Scientist: The target is the HTH arsR-type domain-containing protein from Thermosporothrix.

Target sequence: MPSTELLVKTLTDVERLKILGLLAIRPHTLSELAEQLQMKENVIAHHLARLSASGLTRTQDSTYVLNTETLNTLKATFQAPSGPDAFADFACEEWERVILRNFFDGHHLKEIPASFKKLKVVLRWLAERFEPNIRYAEREVNERLKLYHPDFAYLRRCLVDFGLMQRENGIYWRQSK

Starting minibinder: DEDEENFRRYYREHVRALRRLIEYFRRYGSGGEDEEYRDLFENFVEALFNLIRALRDYFRRRQ

Structure prediction before any mutation:
Amino acid sequence: MPSTELLVKTLTDVERLKILGLLAIRPHTLSELAEQLQMKENVIAHHLARLSASGLTRTQDSTYVLNTETLNTLKATFQAPSGPDAFADFACEEWERVILRNFFDGHHLKEIPASFKKLKVVLRWLAERFEPNIRYAEREVNERLKLYHPDFAYLRRCLVDFGLMQRENGIYWRQSK
Amino acid sequence: DEDEENFRRYYREHVRALRRLIEYFRRYGSGGEDEEYRDLFENFVEALFNLIRALRDYFRRRQ
């Protein structure tokens, strides 16, 4: 699945959107797309390279087609049953998910739990906002945690104290597993 | 020209959905796990499929 950032950048261009529209009818060759859009083949080829890099198109028997696997994945995300749960993709027990829903309001942590049991659940979720094995400067950690609560310094210290992140010489990271 | 009006309407909706996602990325640096991001992403996907369909219909009449 391509990143959403890549999809957004690819899908800002109206000419690429027109190509997707033509491919939604049937497969097209490079020459057919160029003729339909009244554009040079090298320009269309560049657009197709971008669409293919984003997973939106692929080649089939010397033609270009919509990549139905990518589109179906996007559609499945849109058609997920029941109201979306912000914490559904977090690997946890249901009682932990209830804690997250109780302490978060949308993107923001309403308050920091006083209970170590509840705090650890919140911290585990916060730790996953960081990529495993990536090195972060303290300022980067602070800026990211500040998105969730003003007391980012406390949260940062807790992530280390609970063993969810490591720290050495002002550099922070999270280990996979 | 009804097909062209549909294309223009869905293109505007697509641009609006993209702009909201771009603003989210500017605020948070990446996608998120919260309800706001999920709603923005779902709106983007819906707008994209509507636009692709409208463009398909527009071009079908020209082929």
């Amino acid at each position: 699945m391509p990143s959403t950032e890549l999809l957004v950048k690819t899908l800002t261009d109206v000419e690429r959107l027109k190509i997707l529209g033509l491919l939604a009818i049937r497969p097209h060759t490079l020459s057919e797309l160029a003729e339909q859009l009244q554009m040079k083949e090298n320009v269309i080829a560049h657009h197709l390279a971008r669409l293919s890099a984003s997973g939106l198109t692929r080649t089939q028997d010397s033609t270009y087609v919509l990549n139905t696997e990518t589109l179906n994945t996007l559609k499945a995300t849109f058609q997920a049953p029941s109201g979306p749960d912000a914490f559904a993709d977090f690997a946890c027990e249901e009682w932990e998910r209830v804690i997250l829903r109780n302490f978060f309001d949308g993107h923001h942590l309403k308050e920091i739990p006083a209970s170590f049991k509840k705090l650890k659940v919140v911290l585990r979720w916060l730790a996953e906002r960081f990529e495993p094995n990536i090195r972060y400067a303290e300022r980067e950690v602070n800026e990211r945690l500040k998105l969730y609560h003003p007391d980012f310094a406390y949260l940062r210290r807790c992530l280390v104290d609970f063993g969810l992140m490591q720290r050495e010489n002002g550099i922070y990271w999270r280990q996979s597993k | 020209d009804e097909d062209e009006e549909n294309f223009r309407r869905y293109y505007r909706e697509h641009v609006r959905a993209l702009r909201r996602l771009i603003e989210y990325f500017r605020r948070y640096g990446s996608g998120g796990e919260d309800e706001e991001y999920r709603d923005l992403f779902e709106n983007f996907v819906e707008a994209l499929f509507n636009l692709i369909r409208a463009l398909r219909d527009y071009f079908r009449r020209r082929q």

Colleague: Every structure and outcome here is predicted by computation, and no binding has been measured.

Scientist: What happens with Phe25→Trp and Phe49→Ile in the binder?

Colleague: That design ranks worse than the start. Phe25 rests on the target's Thr4 and Glu5, and Phe49 on its Leu71 and Lys75. One swap enlarges a ring and the other removes one, but the variant has no reliable pose to show which matters.

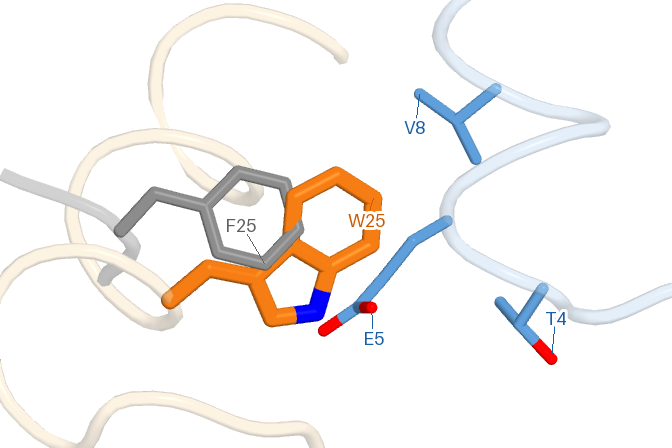
Phe25→Trp near the target's Thr4, Glu5 and Val8, with the old side chain gray, the new one orange and target residues blue. The close-ups each come from a single predicted structure, whose polar contacts are dashed; the text follows the consensus of the predictions, so the two can differ.

Scientist: What about Tyr28→Phe with Ile52→Thr?

Colleague: It ranks far worse. Tyr28 originally lies against the target's His107, and Ile52 against its Leu20. The new placement is uncertain, though putting threonine's polar hydroxyl beside a leucine plausibly weakens a hydrophobic contact.

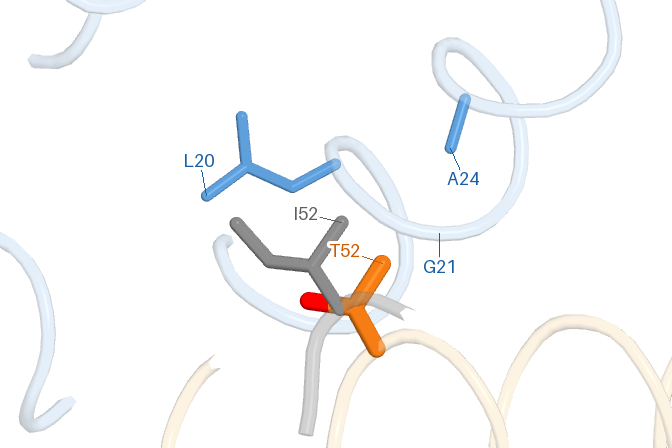
Ile52→Thr beside the target's Leu20, Gly21 and Ala24.

Scientist: And Arg27→Gln with Gln63→Asn?

Colleague: This pair ranks worse. Position 27 has no consistent target contact either way. At the binder's tip, Gln63 packs against the target's Gln36, while the shorter asparagine only grazes that residue and Ile25. The binder's Val45 also loses the target's Leu74, so thinner packing may be the cost.

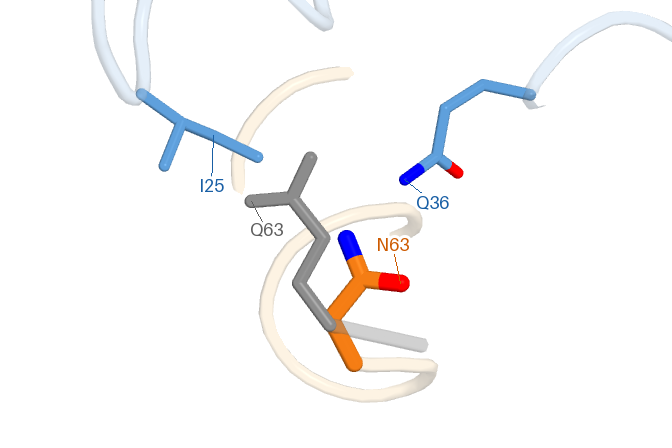
Gln63→Asn near the target's Ile25 and Gln36, with the old binder laid onto the new pose.

Scientist: How do Glu42→Trp and Leu55→Asp fare?

Colleague: They rank far worse. Glu42 starts against the target's Phe78, and Leu55 against its Leu17 and Lys18. No dependable pose emerges. I suspect aspartate, short and charged, cannot replace leucine's greasy contact, though the bulky tryptophan could contribute.

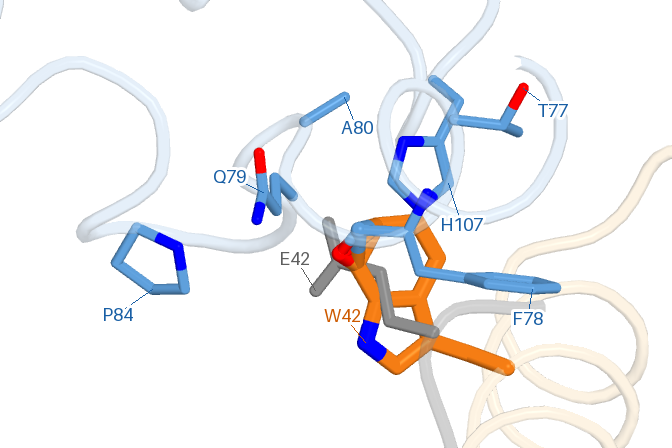
Glu42→Trp near the target's Thr77, Phe78 and Gln79.

Scientist: Suppose Ile22→Thr accompanies Phe49→Ile.

Colleague: The result ranks worse. Ile22 packs against the target's Val8, which threonine only brushes. Ile49 keeps no stable contact where phenylalanine reaches the target's Leu71 and Lys75. Both helices give up nonpolar contact, which probably explains the drop. The start remains the running best.

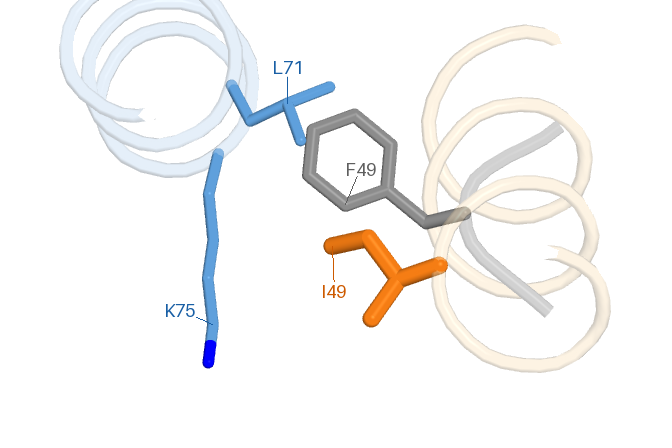
Phe49→Ile by the target's Leu71 and Lys75.

Scientist: What do Arg38→Phe and Gln63→Trp do?

Colleague: Together they rank far worse. Arg38 has no lasting target contact in the start, and Gln63 leans on the target's Gln36. Both polar side chains become aromatic, but with the binder's position unresolved, the contacts don't explain the result.

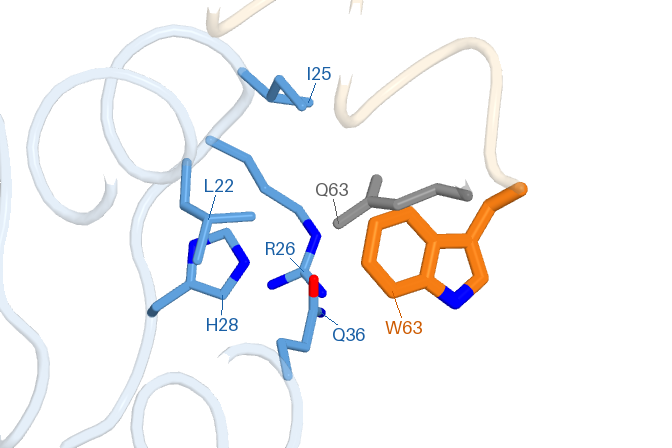
Gln63→Trp near the target's Ile25, Arg26 and Gln36.

Scientist: How about Glu36→Arg and Glu42→Arg?

Colleague: That design ranks far better and becomes the running best. Glu42 simply packs on the target's Phe78. Arg42 keeps that contact and hydrogen-bonds to the target's Ser82 and the backbone of Ala80 and Pro81. Arginine's long arm and hydrogen-bond donors suit a loop offering backbone oxygens.

Position 36 goes from no regular contact to skimming the target's His107. The pose also shifts, and the binder's Leu21 meets the target's Val8. The loop bonds are a likely reason for the gain, but neither swap is isolated.

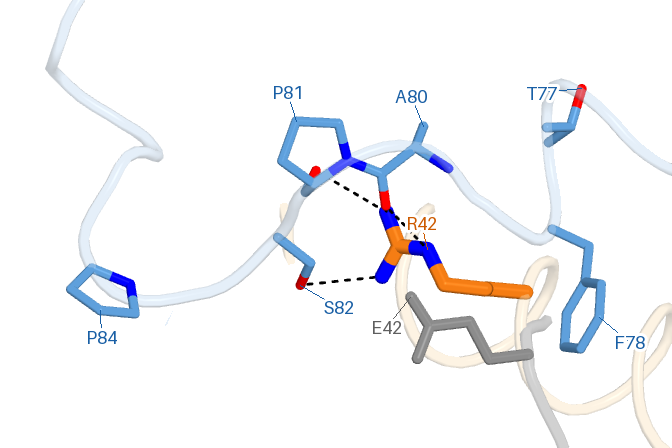
Glu42→Arg with the target's Phe78, Ala80, Pro81 and Ser82.

Scientist: With both arginines kept, what about Leu51→Ile and Ile52→Val?

Colleague: It ranks far worse than the running best. Leu51 packs against the target's Leu17, whereas isoleucine hardly reaches it. Val52 still meets the target's Leu20, with one carbon fewer, and the pose moves. Side-chain shape seems to matter here, beyond being hydrophobic.

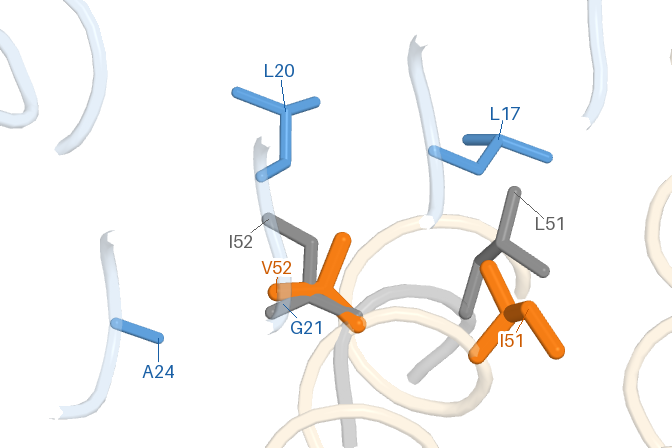
Ile52→Val and Leu51→Ile by the target's Leu17 and Leu20.

Scientist: And Glu33→Asp, Arg42→Lys and Phe49→Arg?

Colleague: Those rank far worse, with no trustworthy pose. Glu33, in the binder's loop, has no steady partner. Lysine retains Arg42's charge but has less capacity for bridging the target's Ala80, Pro81 and Ser82. Arg49 would put a positive charge where phenylalanine meets the target's Leu71 and Lys75. Either could hurt.

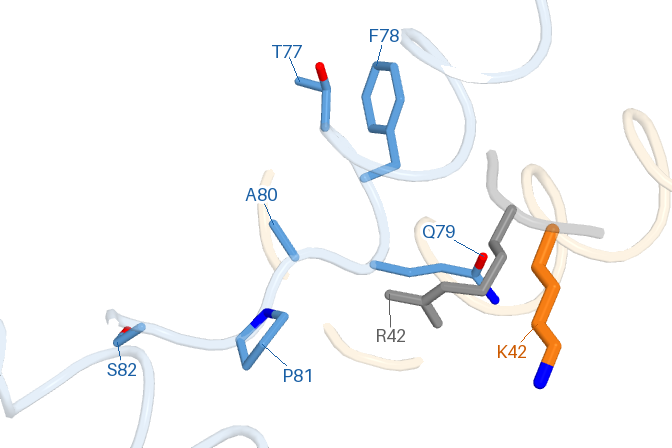
Arg42→Lys near the target's Phe78, Ala80, Pro81 and Ser82.

Scientist: Where does Glu33→Tyr with Leu48→Met land?

Colleague: It ranks far worse. Glu33 has no firm target contact to lose, while Leu48 sits on the target's Leu11. Flexible methionine might fit there less snugly, but the variant cannot be placed reliably, so that is conjecture.

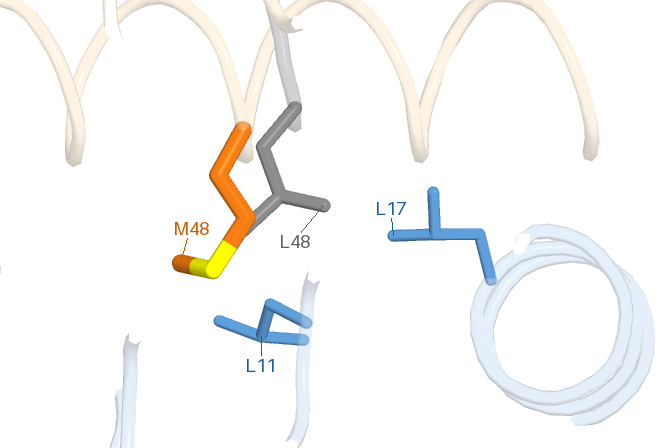
Leu48→Met beside the target's Leu11 and Leu17.

Scientist: What follows from Arg27→Val and Tyr28→Phe?

Colleague: The design ranks worse. Val27 lightly touches the target's Leu147, where arginine has no settled contact. In the running best Tyr28 packs on that leucine, and phenylalanine does too, adding the target's His107. These added contacts don't account for the decline.

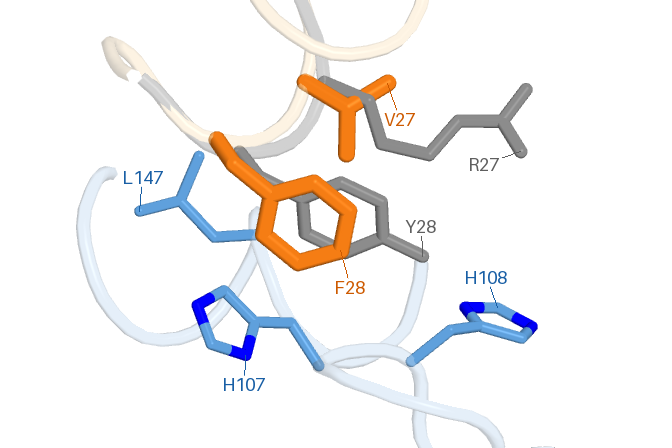
Tyr28→Phe and Arg27→Val near the target's His107 and Leu147, with the old binder laid onto the new pose.

Scientist: What about Arg42→Asp plus Phe59→Arg?

Colleague: That combination ranks far worse, and its pose is uncertain. Aspartate cannot donate the hydrogen bonds Arg42 makes to the target's loop backbone. Phe59 lies against the target's Lys18, Leu22 and Leu37, where a positive arginine probably fits poorly among two leucines and a like charge.

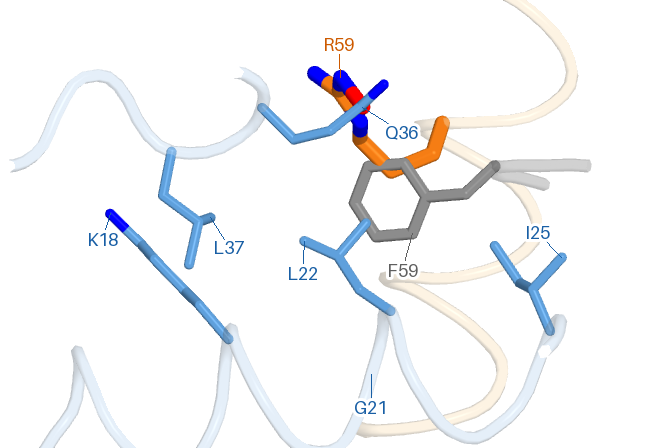
Phe59→Arg near the target's Lys18, Leu22 and Leu37.

Scientist: Take Glu35→Arg, Phe41→Tyr and Phe59→Leu.

Colleague: This one ranks far worse, in a shifted pose. Position 35 trades a faint touch on the target's His107 for faint ones on Ala86 and Asp89. Tyr41 keeps the target's Thr4 but exchanges Leu74 and Thr77 for Phe78. Leu59 keeps the target's Lys18 and Leu22 and adds Gly21, but misses Leu37, perhaps for lack of reach. The binder's Phe25 and Phe44 gain the target's Val8, evidently without compensating.

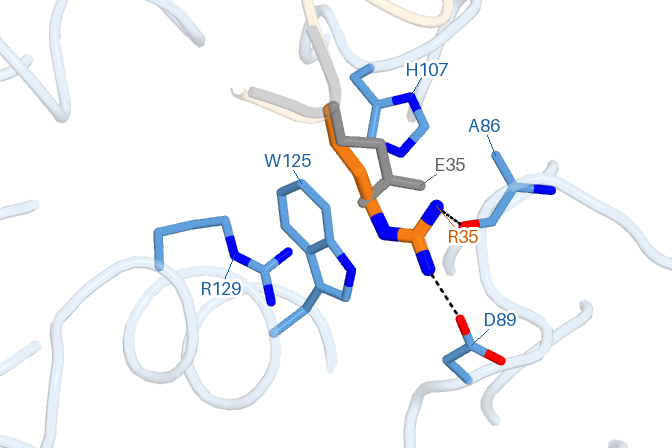
Glu35→Arg near the target's Ala86, Asp89 and His107, with the old binder laid onto the new pose.

Scientist: How do Tyr28→Leu, Glu33→Met and Arg56→Met compare?

Colleague: They rank far worse. Tyr28 contacts the target's Leu147, Glu33 has no stable partner, and Arg56 lies across the target's Ala24 and Ile25. Methionine could in principle cover that nonpolar patch, and without a credible pose the cause stays unclear.

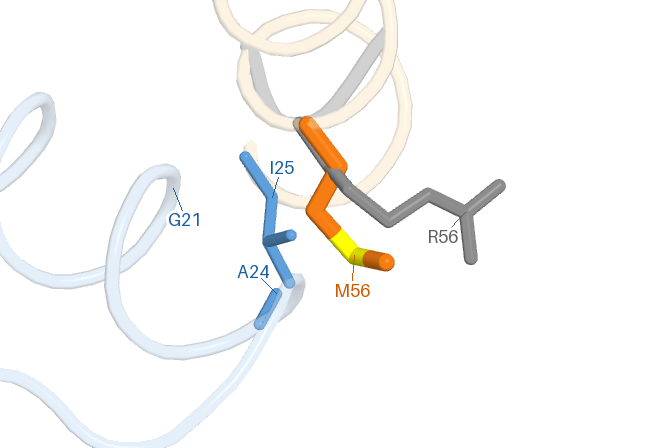
Arg56→Met near the target's Ala24 and Ile25, with the variant laid onto the earlier design's pose.

Scientist: And Tyr11→Ser with Phe49→Lys?

Colleague: The pair ranks far worse. Tyr11 covers the target's Val14 and Leu17, a surface serine is probably too small to shield. Lysine replaces the ring lying on the target's Leu71 and Lys75, and might repel the latter. No clear pose is available to check either idea.

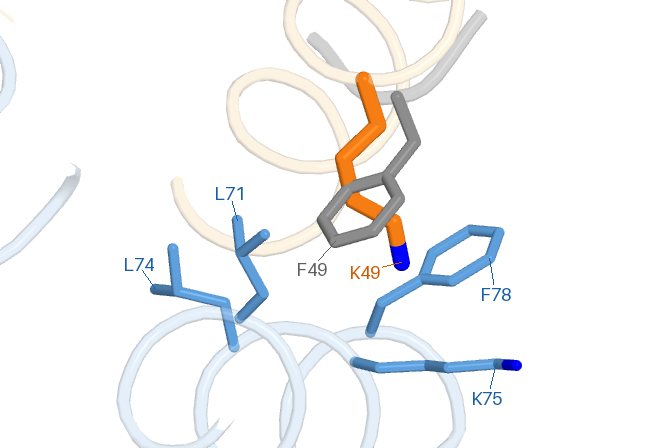
Phe49→Lys near the target's Leu71 and Lys75, with the variant laid onto the earlier design's pose.

Scientist: What happens with Phe25→Trp, Asp39→Glu and Phe41→Met?

Colleague: It ranks better, and all three carry into the new running best. Asp39 just grazes the target's Ser82, while the longer glutamate forms a salt bridge with its Arg129. Trp25 packs on the target's Glu5 and Val8 instead of Thr4 and Glu5. Met41 keeps the target's Thr4 and moves from Leu74 and Thr77 to Phe78.

The pose shifts too. The binder's Arg16 meets the target's Ile134, Arg20 pairs with its Glu131, and Arg38 bonds to its Thr77 backbone. The binder's Ile22, Tyr37 and Val45 lose the target's Val8, Thr4 and Phe78, respectively. The new polar links may help, but no swap can take sole credit. Trp25 also appears in a design that ranks worse, so its surroundings seem to matter.

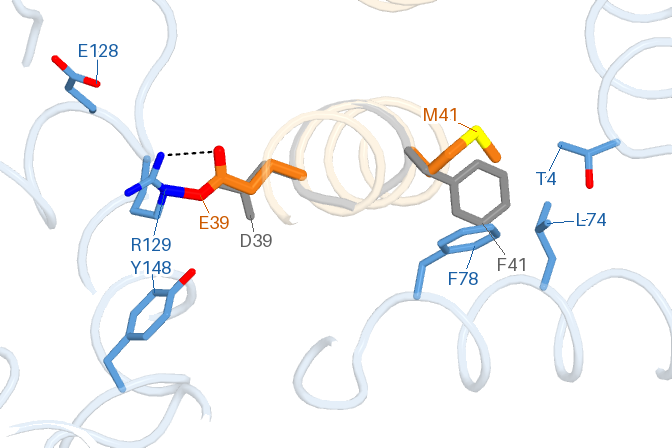
Phe41→Met and Asp39→Glu with the target's Thr4, Phe78 and Arg129, with the old binder laid onto the new pose.

Scientist: From there, what about Arg38→His, Glu39→Asp and Phe49→Ile?

Colleague: It ranks about the same, so the running best stands. His38 packs on the target's Phe78, replacing arginine's backbone bonds to Thr77 and Ala80. Asp39 loses the bridge to the target's Arg129, and Ile49 holds only its Lys75. Among other changes, the binder's Ser30 gains a hydrogen bond to the target's Glu5, while Arg20 loses its Glu131 partner. Neither the Arg129 bridge nor the ring at 49 appears indispensable here.

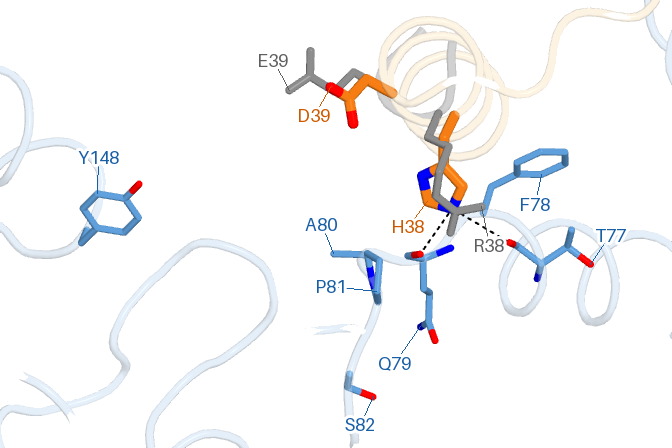
Arg38→His and Glu39→Asp near the target's Thr77, Phe78 and Ala80.

Scientist: And Ile22→Phe with Arg61→Ser?

Colleague: That design ranks better and takes over as the running best. Ile22 no longer has a steady contact, whereas the larger phenylalanine spans the target's Val8, Lys9 and Thr12. Position 61 stays off the target either way, so the ring is the likelier contributor, though it isn't tested alone.

The binder's Ser30 also bonds to the target's Glu5, and Arg36 pairs with its Glu131. In exchange, the binder's Arg20 leaves that glutamate and nears the target's like-charged Arg144, while Arg16 and Glu35 lose the target's Ile134 and Ser82.

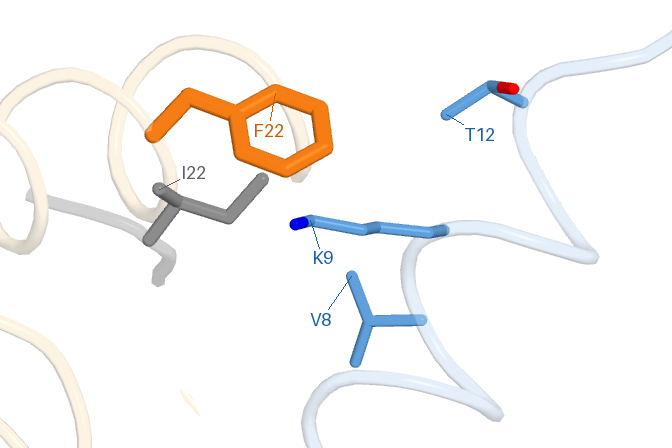
Ile22→Phe against the target's Val8, Lys9 and Thr12.

Scientist: Which design is best overall?

Colleague: That one, which ranks far better than the start and has a confidently predicted interface. It carries Ile22→Phe, Phe25→Trp, Glu36→Arg, Asp39→Glu, Phe41→Met, Glu42→Arg and Arg61→Ser.

Final sequence: DEDEENFRRYYREHVRALRRLFEYWRRYGSGGEDERYRELMRNFVEALFNLIRALRDYFRSRQ

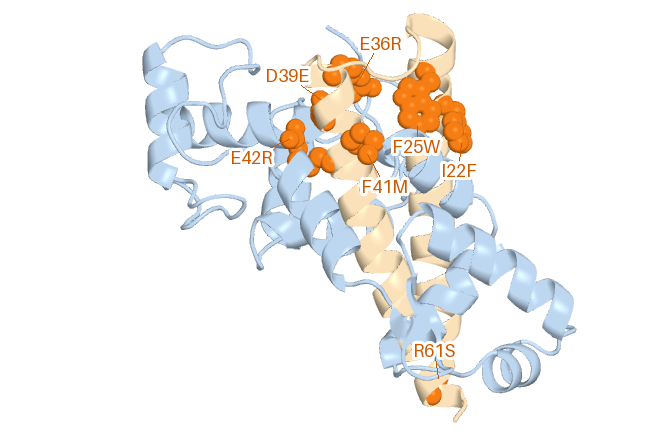
The whole final complex, with the target pale blue, the binder pale orange and side chains that differ from the start as orange spheres.

Scientist: So what does this target want from a binder?

Colleague: The predictions favor broad hydrophobic coverage by both helices. On the first, aromatic Tyr11 covers the target's Val14 and Leu17, while Phe22 and Trp25 gather around its Val8. On the second, Met41 meets the target's Thr4, Val8 and Phe78, and Phe44 and Leu48 its Leu11. Val45 and Phe49 cover the target's Leu71, Leu74 and Lys75. Leu51, Ile52 and Leu55 fit against its Leu17 and Leu20, and Phe59 reaches its Leu22 and Leu37.

Beside that surface, they favor long charged side chains. Arg42 hydrogen-bonds to the target's backbone, finally at Phe78, while Arg36 and Glu39 pair with its Glu131 and Arg129, though the latter bridge seems optional.

They disfavor designs that put polar or charged residues at 52, 55 or 59, put positive ones at 49, shrink Tyr11 or replace Arg42, and even conservative swaps at 48, 51 and 52 appear risky. Since swaps always come in combination, each of these preferences remains an inference.